# Designing a nanobody against Prostate and testis expressed 1

The target was Prostate and testis expressed 1, from bats (Chiroptera).

Target sequence: MDRSLLRGLPVLFCCFRVLSGSFLDREYADSVQCTMCHIKFPGQKCTKGRGICFATTEEACTVGTIVKSDGTPWLTFMGCLKNCANVNNIKWSIYFVNFQCCRSHHFCNEQI

Starting nanobody, numbered sequentially along the chain: EVQLVESGGGLVQAGGSLRLSCVASGITDPLLVMAWYRQPPGNERDWVATIIADRTFYADSVKGRFTVSRDNAKNTLYLQMNSLEPEDTATYYCWDVMRDIWGQGTLVTVSS

None of these binders was made or tested, and every structure and binding effect was computed.

## Round 1: Phe57Arg

Binder Phe57, in CDR2, lay against the target's Thr62, Phe77, Cys80, Leu81 and Phe99. The prediction marked Phe57Arg as strongly affinity-reducing, and the starting design remained the template, the base for further swaps. No reliable pose emerged, probably because this largely nonpolar patch could not accommodate a long, charged side chain.

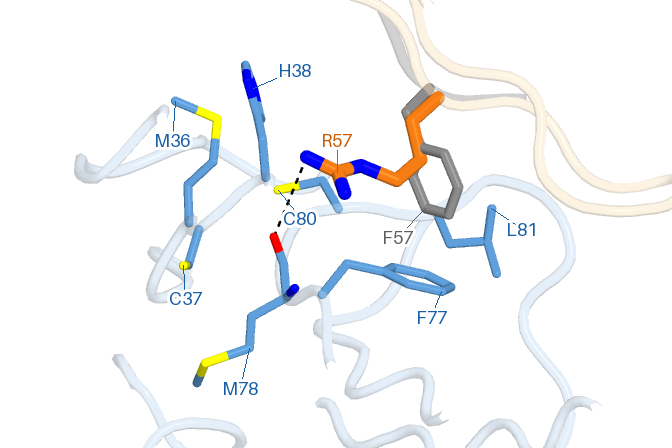
Phe57Arg near target Phe77, Cys80 and Leu81, with the old side chain gray, the new one orange and target residues blue. These views use one predicted model apiece and draw its polar contacts as dashes; the description keeps to bonds found in a majority of the models.

## Round 2: Leu32Arg/Val97Trp

In CDR1, Leu32 touched the target's Ile66, Trp92, Tyr95 and Val97, while the binder's own Val97, in CDR3, met target Ile39. Swapping in Leu32Arg/Val97Trp left a much weaker predicted binder, and both were dropped. The complex could not be modelled convincingly. Buried charge at 32 or crowding at 97 could each have been responsible.

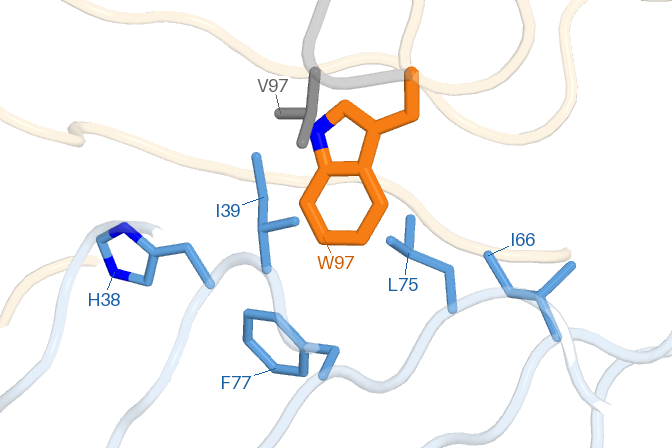
Val97Trp near target His38, Ile39 and Leu75.

## Round 3: Asp54Gly

Asp54, in CDR2, only grazed target Ile90. Predicted binding stayed about level with Asp54Gly, and the template was unchanged. The glycine brushed target Trp92 and binder Ala53 reached target Val97, but the aspartate had apparently contributed little.

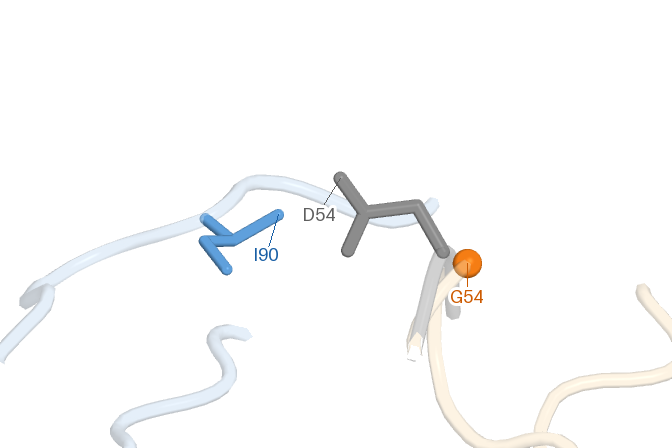
Asp54Gly beside target Ile90.

## Round 4: Ala53Thr

Ala53, also in CDR2, rested on target Trp92. Ala53Thr came out as affinity-enhancing in the prediction and entered the template. Threonine kept Trp92 and added target Val97, although binder Pro30 lost its packing on Trp92. The small branched side chain probably filled space that alanine had left open.

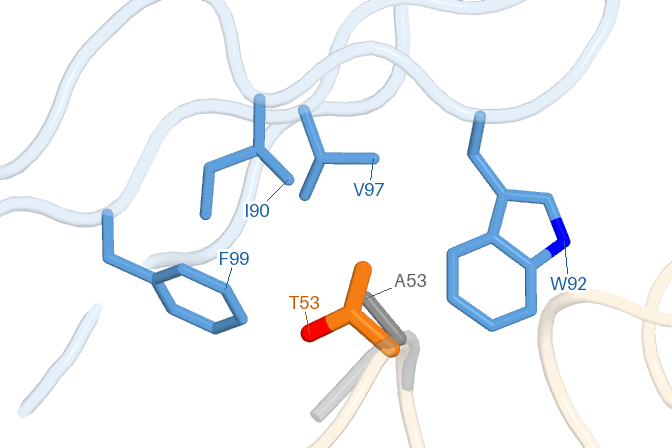
Ala53Thr among target Ile90, Trp92, Val97 and Phe99.

## Round 5: Phe57Tyr

In this template, binder Phe57 contacted the target's Thr62, Phe77, Cys80 and Leu81. Swapping in tyrosine made the expected binding far weaker, so phenylalanine stayed. Tyr57 lost Phe77 but kept the others, and binder Pro30 regained target Trp92. The added hydroxyl may have had no room, displacing the ring.

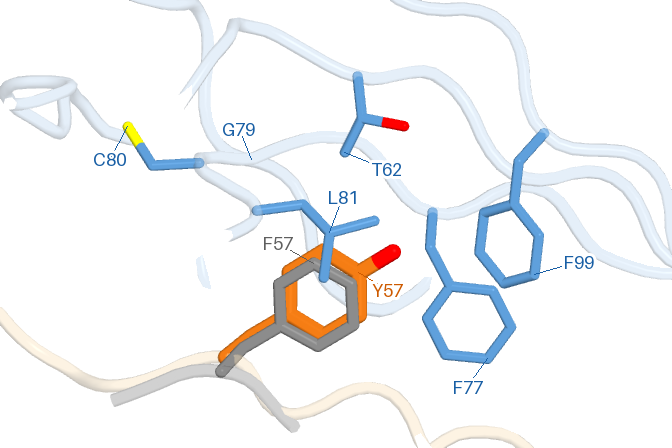
Phe57Tyr with target Thr62, Phe77, Cys80 and Leu81.

## Round 6: Ile52Val/Arg55Tyr

Within CDR2, Ile52 touched target Phe77 and Phe99, and Arg55 lay along target Leu81 and Phe99. Computed binding went down with Ile52Val/Arg55Tyr, and neither was kept. Both positions retained their partners, Tyr55 added target Ile90, and binder Pro30 picked up target Trp92. These contacts did not explain the decline, though the smaller valine might have packed less tightly.

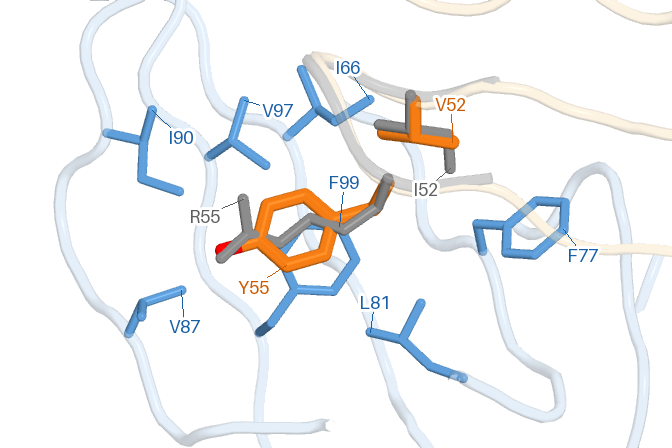
Ile52Val/Arg55Tyr near target Phe77, Leu81, Ile90 and Phe99.

## Round 7: Leu31Gly

Leu31, in CDR1, made a backbone hydrogen bond to target Trp92. Leu31Gly was predicted to enhance affinity and joined the template. Gly31 hardly reached Trp92, and the backbone bond passed to binder Pro30, which gave up its packing on target Ser93. Glycine's flexibility perhaps let the loop settle more comfortably.

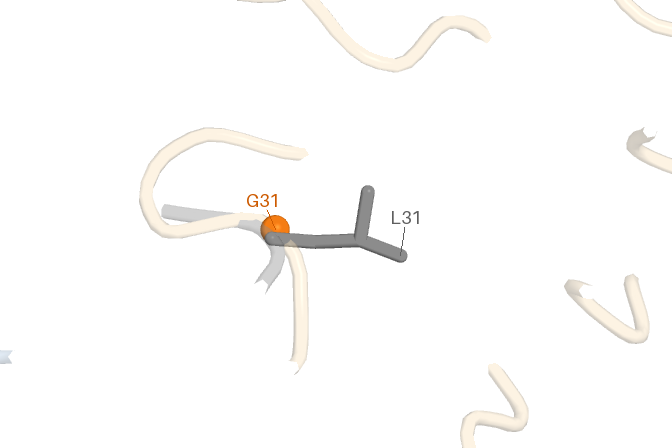
Leu31Gly, with no target residue close enough to be drawn.

## Round 8: Thr53Tyr

Binder Thr53 now sat against the target's Ile90, Trp92 and Val97. Putting tyrosine there gave a weaker modelled binder, which was set aside. Tyr53 kept Ile90 and Trp92 but lost Val97. Binder Leu32, Thr50 and Asn72 also came away from target Tyr95, Phe77 and Trp92, respectively, suggesting that the bulky ring pried the surfaces apart.

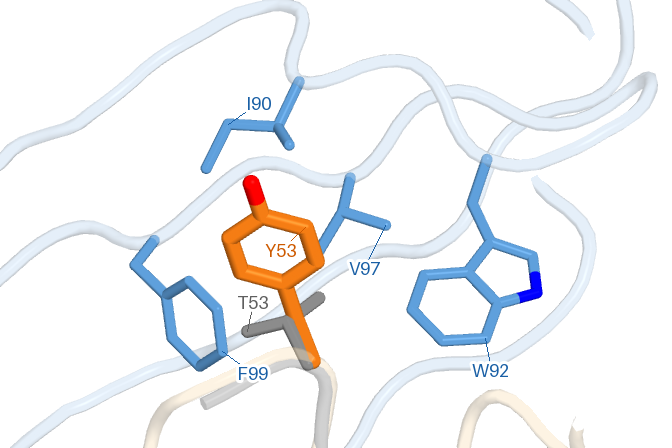
Thr53Tyr among target Ile90, Trp92, Val97 and Phe99.

## Round 9: Thr53Gly

Thr53Gly removed the side chain that touched target Ile90, Trp92 and Val97. Predicted binding fell, and threonine was retained. Glycine made only glancing contact with Trp92, while binder Leu32 lost target Tyr95 and binder Asn72 lost Trp92. With alanine, tyrosine and glycine all behind threonine, the site appeared to need a modest amount of bulk.

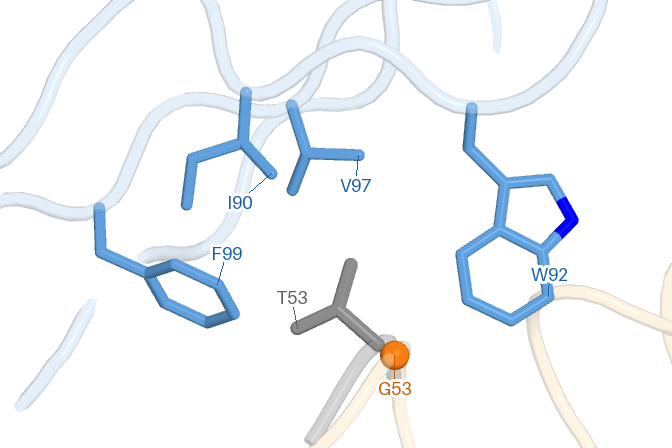
Thr53Gly beside target Ile90, Trp92, Val97 and Phe99.

## Round 10: Trp95Glu

Trp95, in CDR3, leaned on the target's Ile39 and Lys48. The calculation classed Trp95Glu as affinity-enhancing, and it was carried forward. Glutamate gave up the Ile39 contact and formed a salt bridge with Lys48. Pairing the charge of this loop lysine was probably worth more than covering it with an aromatic ring.

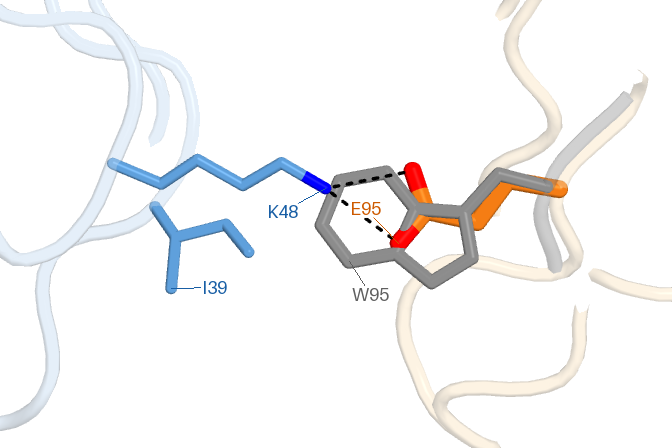
Trp95Glu with target Ile39 and Lys48.

## Round 11: Val33Leu/Ile52Phe

Val33, in CDR1, scarcely reached target Ile66, and binder Ile52 met target Phe77 and Phe99. Swapping in Val33Leu/Ile52Phe produced a stronger predicted binder, which became the template. Leu33 settled on target Leu75 and Phe77. Phe52 kept the isoleucine's partners and added target Gly64, Ile66 and Val97, while binder Thr53 lost target Ile90. The larger side chains likely covered the hydrophobic strands more fully, although the credit could not be divided between them.

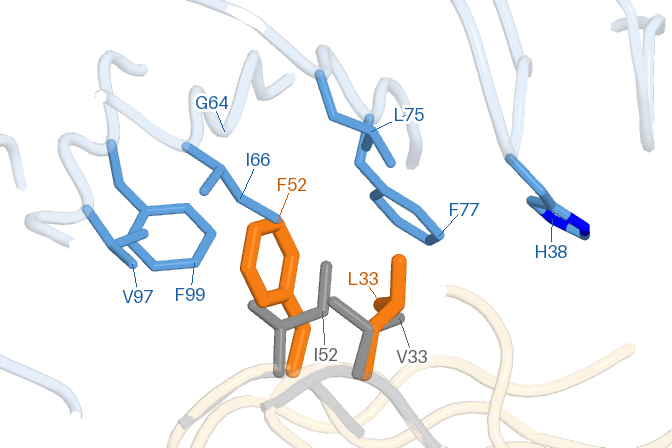
Val33Leu/Ile52Phe against target Gly64, Ile66, Leu75, Phe77, Val97 and Phe99.

## Round 12: Thr53Gly/Arg55Tyr

Binder Thr53 contacted target Trp92 and Val97, and binder Arg55 contacted target Leu81 and Phe99. Modelled binding dropped with Thr53Gly/Arg55Tyr, so the template stood. Tyr55 kept the arginine's partners, and binder Lys63 gained a hydrogen bond to the backbone of target Phe54. However, Gly53 only skimmed Trp92, and binder Leu32 again lost target Tyr95. This resembled Thr53Gly alone, so the glycine may have been enough to explain the loss.

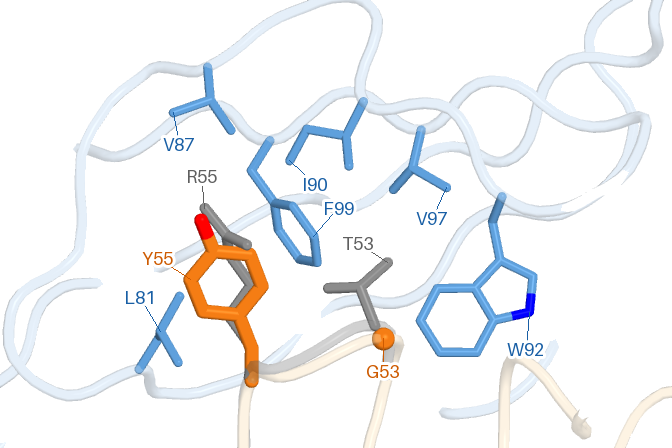
Thr53Gly/Arg55Tyr near target Leu81, Trp92, Val97 and Phe99.

## Round 13: Phe52Ser

Binder Phe52 spanned the target's Gly64, Ile66, Phe77, Val97 and Phe99. Phe52Ser was predicted to reduce affinity sharply and was discarded. No dependable binding mode was found. A small polar residue presumably left this hydrophobic surface uncovered, and because the swap came alone, it showed how heavily the design relied on position 52.

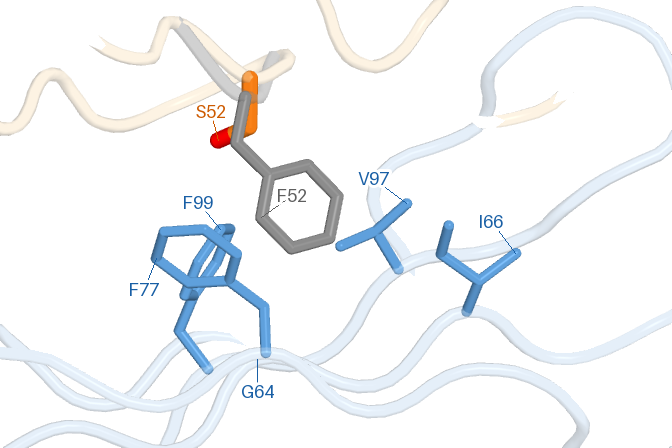
Phe52Ser laid onto the earlier design's pose, with target Gly64, Ile66, Phe77, Val97 and Phe99.

## Round 14: Leu32Ala/Arg55Gly

Binder Leu32 nestled among target Ile66, Trp92, Tyr95 and Val97, while binder Arg55 rested on target Leu81 and Phe99. Swapping in Leu32Ala/Arg55Gly left the binder far weaker by prediction, and neither was adopted. Its placement on the target was uncertain. Both swaps removed nonpolar packing surface, so either or both could have mattered.

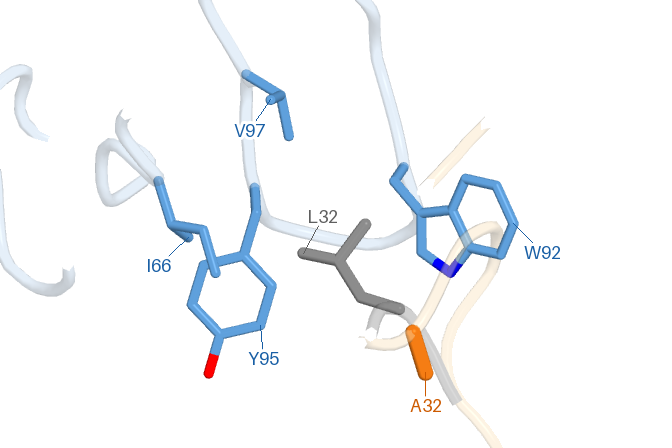
Leu32Ala laid onto the earlier design's pose, with target Ile66, Trp92, Tyr95 and Val97.

## Round 15: Thr50Pro/Phe57Tyr

In CDR2, Thr50 touched target Phe77, and Phe57 contacted target Thr62, Phe77, Gly79, Cys80 and Leu81. Expected binding fell steeply with Thr50Pro/Phe57Tyr, leaving the template unchanged. There was no trustworthy pose to inspect. Tyr57 had already fared badly alone, so any further harm from proline distorting the backbone remained conjecture.

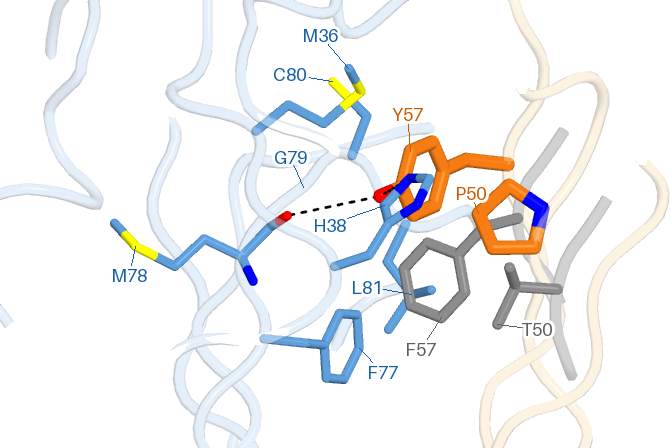
Thr50Pro/Phe57Tyr near target His38, Phe77, Cys80 and Leu81.

## Round 16: Phe57Ser

Phe57Ser took away the binder's ring from target Thr62, Phe77, Gly79, Cys80 and Leu81. It was computed to be affinity-reducing and was not kept. Ser57 hydrogen-bonded to the backbone of Cys80. Elsewhere, binder Thr53 reached target Phe99, binder Thr56 made a backbone-to-backbone hydrogen bond with target Lys82, and binder Asp60 met target Phe54. These gains apparently could not replace the ring's packing. The penalty was milder than arginine or tyrosine had incurred on earlier templates, perhaps because serine was small enough to fit.

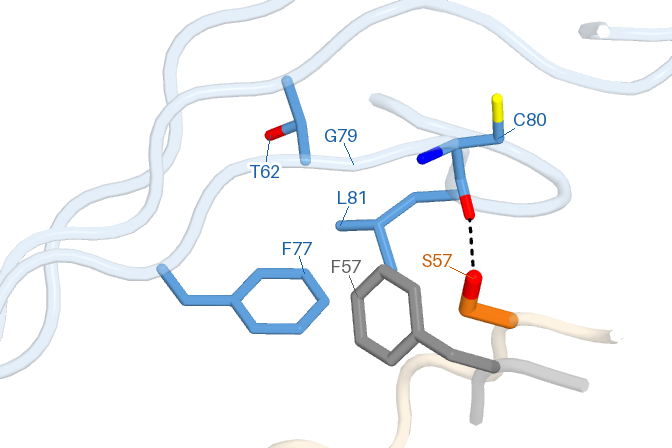
Phe57Ser with target Thr62, Phe77, Gly79, Cys80 and Leu81.

## The final design

The best design was the template from round 11, carrying Leu31Gly/Val33Leu/Ile52Phe/Ala53Thr/Trp95Glu. It was predicted to bind far better than the starting nanobody, and its interface was modelled with confidence.

Final sequence: EVQLVESGGGLVQAGGSLRLSCVASGITDPGLLMAWYRQPPGNERDWVATIFTDRTFYADSVKGRFTVSRDNAKNTLYLQMNSLEPEDTATYYCEDVMRDIWGQGTLVTVSS

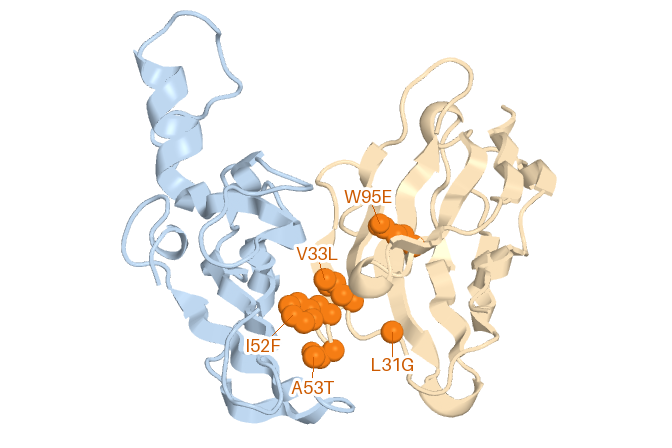
The whole final complex, with the target pale blue, the binder pale orange and the side chains that differ from the start as orange spheres.

## What this target wants from a binder

The predictions favored close hydrophobic packing across the target's strands, especially Ile66, Phe77, Leu81, Val97 and Phe99, together with Trp92. On the binder, that meant phenylalanine at 52 and 57 and a compact threonine at 53. Leu32 and Leu33 extended this surface, although neither position was varied alone. Binder Arg55, Val97 and Met98 added packing in the final model.

Charge was favored where it had a partner: binder Glu95 paired with target Lys48, and binder Lys63, present from the start, with target Glu59. Glycine was preferred to leucine at binder position 31 and made little difference at 54, where the side chain hardly touched the target.

The predictions argued against arginine, tyrosine or serine at binder position 57, serine at 52, and either tyrosine or glycine at 53. Designs that shrank Leu32 or made it charged also fared very poorly, though each carried a second swap.